# Shaping a minibinder against an MmcQ/YjbR family protein

A phenylalanine sits in a loop of the target, an MmcQ/YjbR family DNA-binding protein, with an aspartate, an arginine and a tryptophan close by in the chain. An 88-residue minibinder was modelled against this site. Every structure and binding effect described here was a computational prediction, not an experimental measurement.

Target sequence: MAVIEDVRALGTQLERSYPVYVHGRLKFRVGQIVYVAFSLDESVMGFAFPKEERAALVGGDPRKFQMPSATDLRFNWVHADLASLEPAEARELVVDAWRMVVPQKLARAYDLAHPDGPG

Starting binder: GEESEEENEEFKEELRAEVREAARRYIEENGKDDGLVSAKEFRIILREAGYNIAELFPFEDEDELLSVEEMLERIFEQFDEMDEHLNV

Backbone model:
């Protein structure tokens, strides 16, 4: 079972990534791009994910993954219940989202330095 | 927030510089005398500039022709919306 502390260090240490709080909710950003965000009670993680693949992800495991709110449907974005994830799984979702928002060179450099993933 | 404002401007300036350079090459190589590109062409330009972010942002009309600066402004407008949205 994952908790926010399983990914907090990762979201602050990935290159160009930094944390911000918006109305008490933690978000990870690269530049202006929000790629991970948490509910106020920290039980739900939203993360960047391709919109065209989102329905399949949620349909495959609806206890783990959920659609975002109606106002957020236009974004490449999906939600996960953190308690339903393994810590390594949660970390990989964070890195996948980060790969979508950084220059390809940084994503490739990370992958070379971490052949077994974020740990 | 205000602690992130410098990061945002640095990111935008870097993106502009890389995209403009890649766009100049693309426009010259493809004979785009009017400097206008489609969304498909802009994604190629972004990829040549070393960015995957085009995959994050849908374009409603794939055939609409815009300047590279207009395409950048559309992406930046979506950045501003992210600050108001994605509140889980």

Each design was compared with the parent sequence, the best binder up to that point.

## The binder's first and fourth helices

The first design had glutamine in place of Asn8, which hydrogen-bonded to target Tyr18, Arg29 and Gln32, and lysine in place of Gln78, which had no steady partner. With these substitutions, predicted binding appeared unaffected. Gln8 only rested against Gln32 and Lys78 found no partner, suggesting that the lost bonds were dispensable.

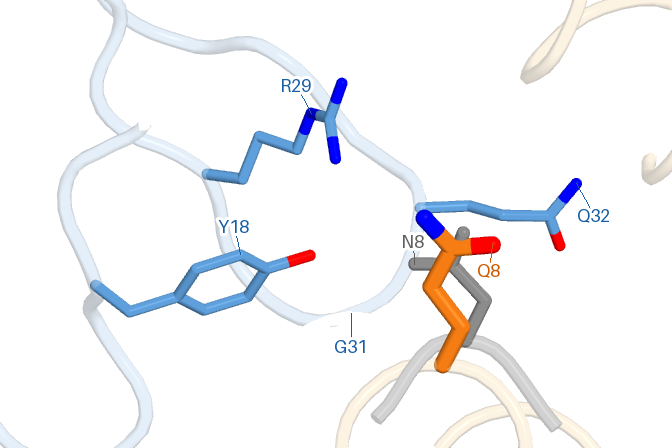
Glutamine in place of Asn8 near target Tyr18, Arg29 and Gln32, with the old side chain gray, the new one orange and target residues blue. In every panel, a dashed line is a polar contact in that particular model; the text counts only contacts that most of the models share.

Next came aspartate in place of Asn8 and leucine in place of Phe79, which lay against target Gln32 and Ile33. The prediction: essentially no change in binding. Asp8 formed a salt bridge with target Arg29 while Leu79 lost Ile33, so a gain and a loss may have cancelled.

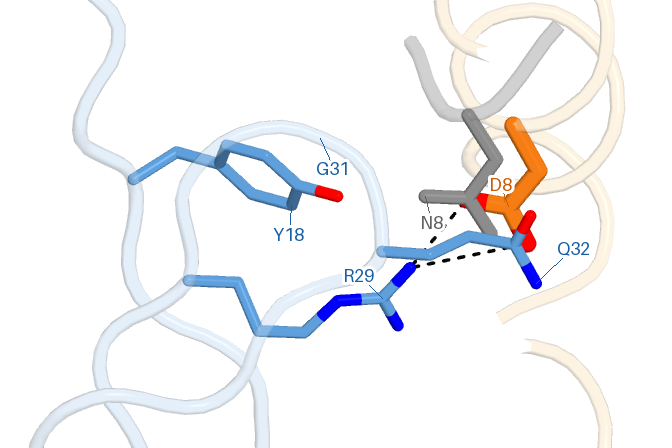
Aspartate in place of Asn8, with target Tyr18, Arg29 and Gln32.

Histidine in place of Phe57, which grazed target Asn76, accompanied tyrosine in place of His85, which touched target Lys27, Asp72 and Phe75. This form was predicted to grip about as tightly. His57 stayed peripheral, and Tyr85 gave up the Asp72 hydrogen bond but kept an aromatic ring against Phe75, which perhaps sufficed.

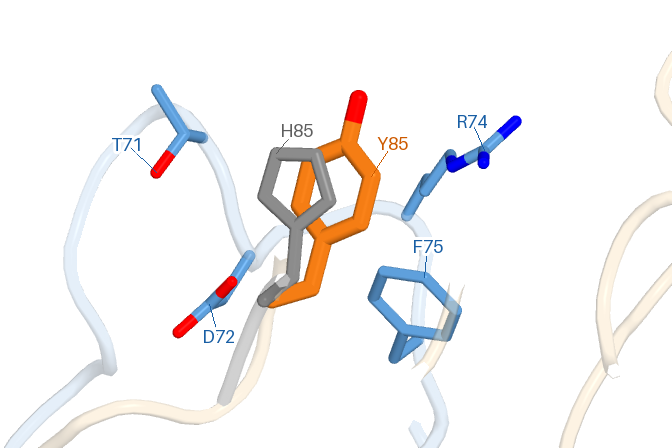
Tyrosine in place of His85, with target Asp72, Arg74 and Phe75.

Isoleucine in place of Glu14 and phenylalanine in place of Glu81 changed residues that formed salt bridges with target Arg16 and Arg74, respectively. Swapping them in left a far weaker predicted binder, with no reliable docked arrangement. Depriving the arginines of polar partners was a plausible cause, though neither substitution was tested alone.

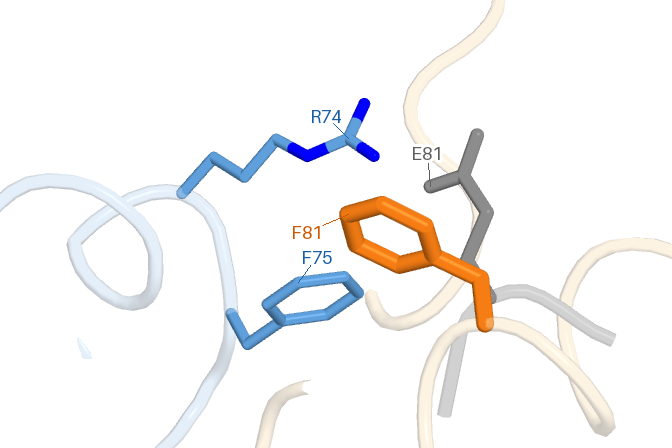
Phenylalanine in place of Glu81, with target Arg74 and Phe75.

## The third helix and its surroundings

Serine in place of Leu56, whose side chain nestled against target Met100 and Val101, was paired with threonine in place of Asp80, which hydrogen-bonded to target Gln32. This variant's predicted grip was looser than before. Its position on the target was uncertain, but small, polar serine would poorly cover that greasy patch.

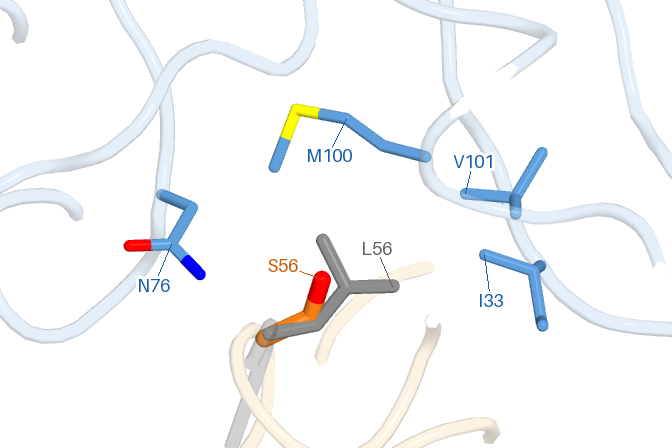
Serine in place of Leu56, with target Asn76, Met100 and Val101.

Aspartate in place of Pro58 altered a loop residue that only brushed target Lys51 and Arg74. In its presence, predicted binding appeared enhanced. Asp58 formed a salt bridge with Lys51, probably exploiting a positive charge that proline could not pair with. This design became the parent sequence.

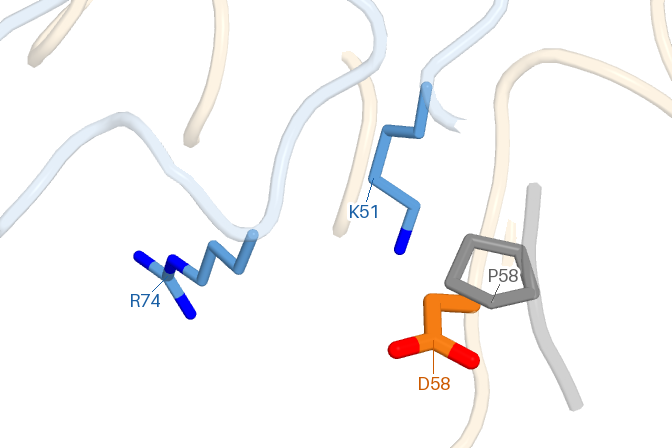
Aspartate in place of Pro58, with target Lys51 and Arg74.

Tryptophan in place of Phe11, which lay along target Val30 through Ile33, came with glycine in place of Glu55, whose backbone bonded to target Asn76. The computed result: a worse binder. Trp11 lost touch with Val30, while Gly55 kept the backbone bond. The larger ring may have fitted poorly, or glycine may have loosened the helix.

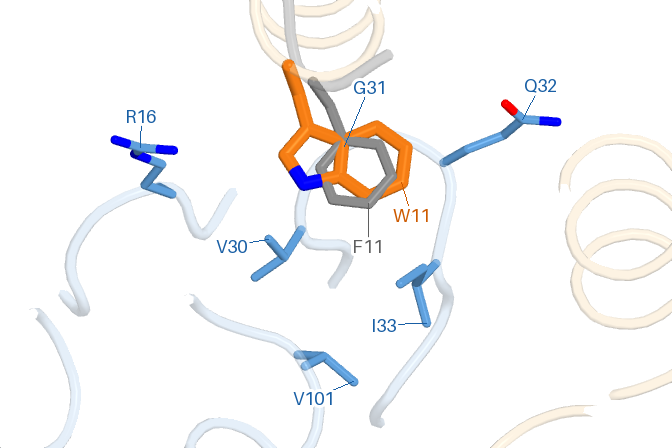
Tryptophan in place of Phe11, with target Arg16 and Val30 through Ile33.

## The binder's two ends and third helix

Another design had threonine in place of Leu56, the partner of target Met100 and Val101, and arginine in place of Val88, which sat among target Ala37, Phe38, Ser39, Val44 and His79. This form was predicted to grip less tightly. Thr56 made only a backbone bond to target Asn76, and Arg88 merely skimmed target Arg25. Both positions lost nonpolar packing, so either could have been responsible.

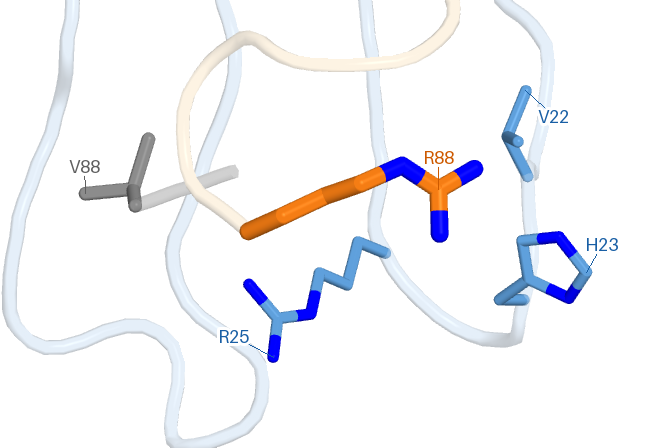
Arginine in place of Val88 near target Val22, His23 and Arg25, with the old binder overlaid on the new pose.

Lysine in place of Glu14, the partner of target Arg16, joined glutamine in place of Leu86, which lay against target Val34, Asp72, Phe75 and Trp77. Swapping in the pair left a much weaker predicted binder that could not be placed with confidence. Lysine might have repelled Arg16, and glutamine's amide probably suited the largely hydrophobic pocket poorly.

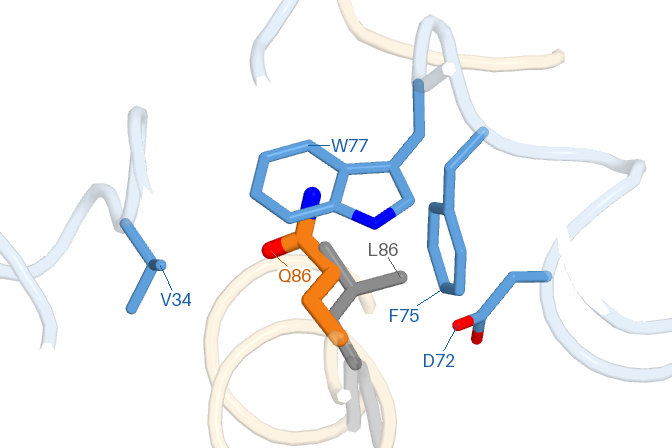
Glutamine in place of Leu86, with target Val34, Asp72, Phe75 and Trp77.

Arginine in place of Glu7, which leaned on target Tyr18, was combined with isoleucine in place of Glu55, which reached target Asn76 through its backbone. This variant's predicted grip was far tighter than before. Arg7 stayed against Tyr18, while Ile55 kept the backbone bond and added packing with target Pro50. Arginine's affinity for aromatic rings, the extra nonpolar contact, or both could have helped. Both substitutions entered the parent sequence.

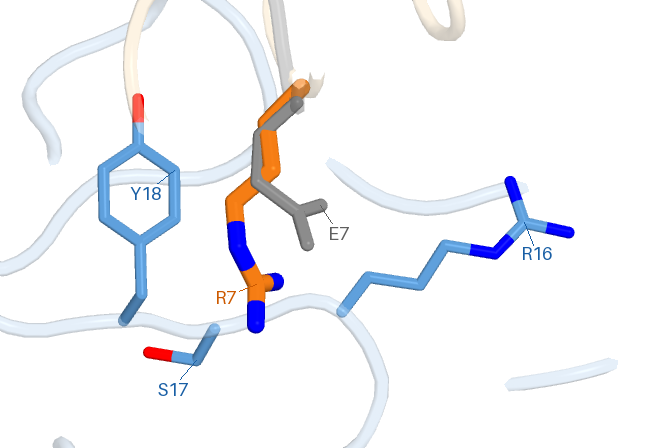
Arginine in place of Glu7, with target Arg16, Ser17 and Tyr18.

## Around target Phe75 and Asn76

Arginine in place of Leu56 changed a residue that now touched target Ala48, Asn76 and Met100. In its presence, predicted binding appeared greatly diminished, and no dependable complex emerged. This lone substitution suggested that the patch had little tolerance for a long, charged side chain.

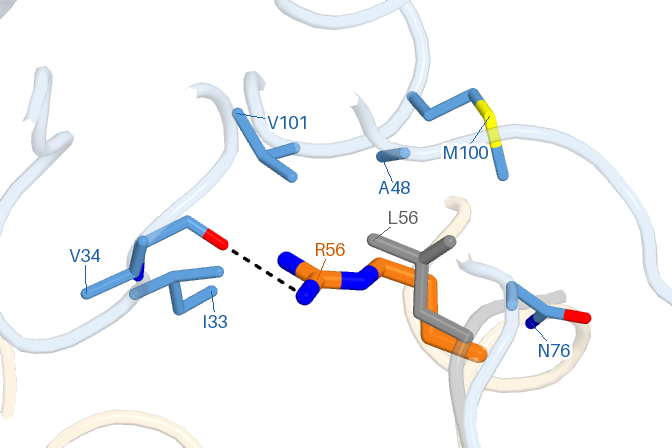
Arginine in place of Leu56, with target Ala48, Asn76, Met100 and Val101.

Then came leucine in place of Met82, which rested on target Phe75. The prediction: a far worse binder. Leu82 contacted target Ile33 instead, and binder Ile55 lost target Pro50. Though both side chains are hydrophobic, branched leucine apparently could not reproduce flexible methionine's fit.

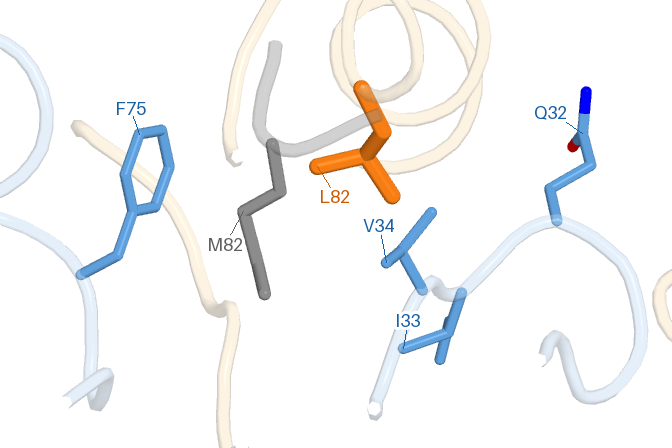
Leucine in place of Met82, with target Ile33, Val34 and Phe75.

Leucine in place of Phe57 revisited the residue that grazed target Asn76. This form was predicted to grip more tightly and became the parent sequence. Leu57 made equally slight contact, so the interface offered no explanation.

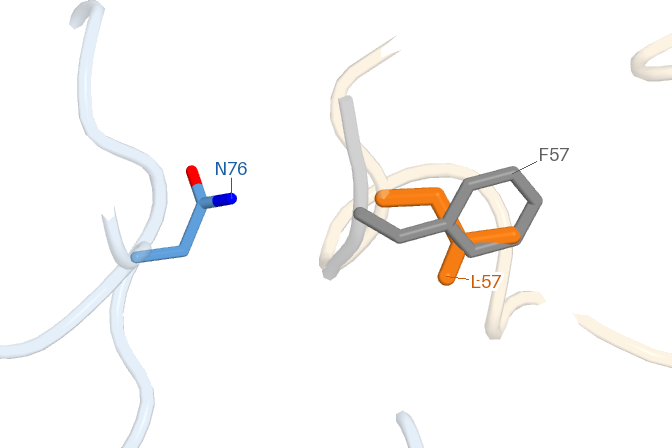
Leucine in place of Phe57, with target Asn76.

## Target Gln32 and the nearby nonpolar patches

Lysine in place of Asn8, then bonded to target Tyr18 and Gln32, came with glutamine in place of Glu81, which paired with target Arg74 and touched Phe75. Swapping them in left a stronger predicted binder, and both joined the parent sequence. Lys8 lay along target Arg29, Gly31 and Gln32, its packing perhaps outweighing repulsion from Arg29. Gln81 retained Phe75 and hydrogen-bonded to Arg74, so a neutral polar partner seemed sufficient. Their separate contributions remained unknown.

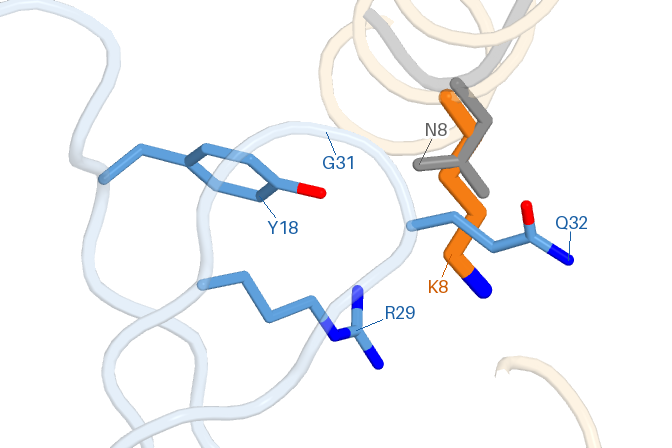
Lysine in place of Asn8, with target Tyr18, Arg29, Gly31 and Gln32.

Arginine in place of Leu56 was tried on this parent, where the leucine contacted target Asn76 and Met100. The variant's predicted grip was far looser than before. Arg56 scarcely reached Asn76 and left Met100, consistent with a need for nonpolar packing there.

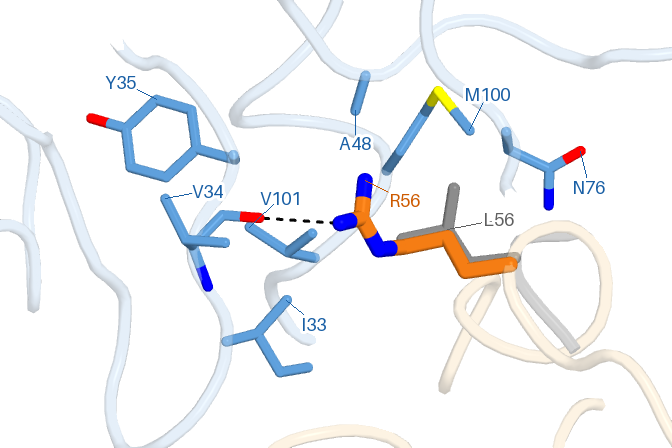
Arginine in place of Leu56, with target Tyr35, Asn76, Met100 and Val101.

Leucine in place of Phe11, which covered target Gly31 through Ile33, accompanied methionine in place of Leu86, the occupant of the target's Trp77 pocket. In their presence, predicted binding appeared sharply diminished. Leu11 touched target Arg16 and Gly31 but lost Gln32 and Ile33. Met86 stayed in the pocket but lacked the backbone bond to target Lys27. Either altered fit might have been costly.

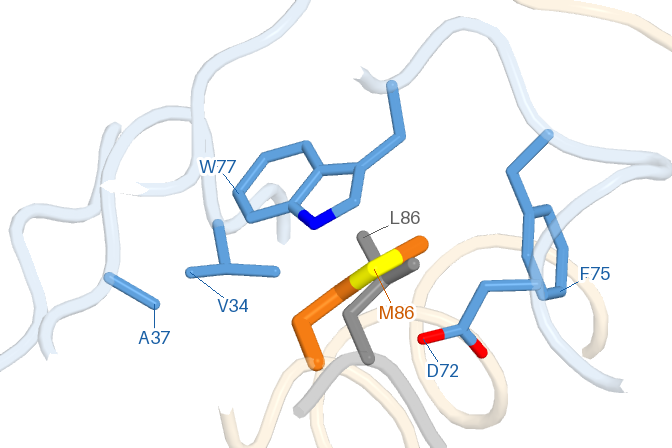
Methionine in place of Leu86, with target Val34, Asp72, Phe75 and Trp77.

## What the target wants

The best design carried Arg7, Lys8, Ile55, Leu57, Asp58 and Gln81. It was predicted to bind far better than the starting binder, with a confidently modelled interface.

Final binder: GEESEERKEEFKEELRAEVREAARRYIEENGKDDGLVSAKEFRIILREAGYNIAILLDFEDEDELLSVEEMLERIFEQFDQMDEHLNV

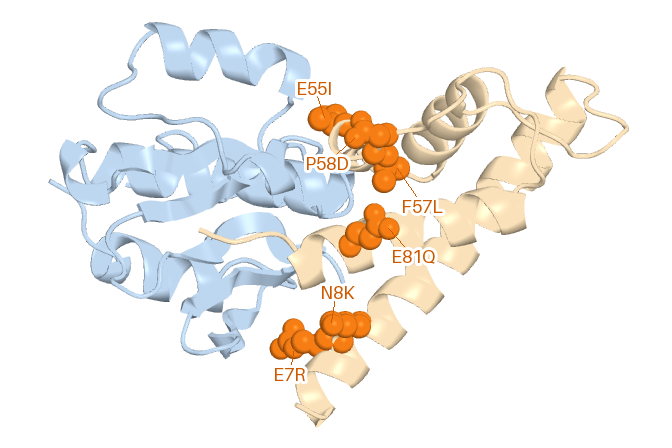
The final complex, with the target pale blue, the binder pale orange and side chains that differ from the start as orange spheres.

The predictions favored well-fitted nonpolar side chains, most clearly binder Leu56 against target Met100 and binder Met82 against target Phe75. Paired substitutions gave less direct support for keeping binder Phe11 over target Gly31 through Ile33, Leu86 by target Trp77, and Val88 by target Phe38 and Val44.

Around these anchors, they favored aspartate at binder position 58 for target Lys51, leucine at 57 and, less certainly, glutamate at 14 for target Arg16. Binder Arg7 with Ile55, and Lys8 with Gln81, were favored as pairs.

The predictions argued against polar or charged side chains at the hydrophobic anchors, and against assuming that one greasy residue could stand in for another.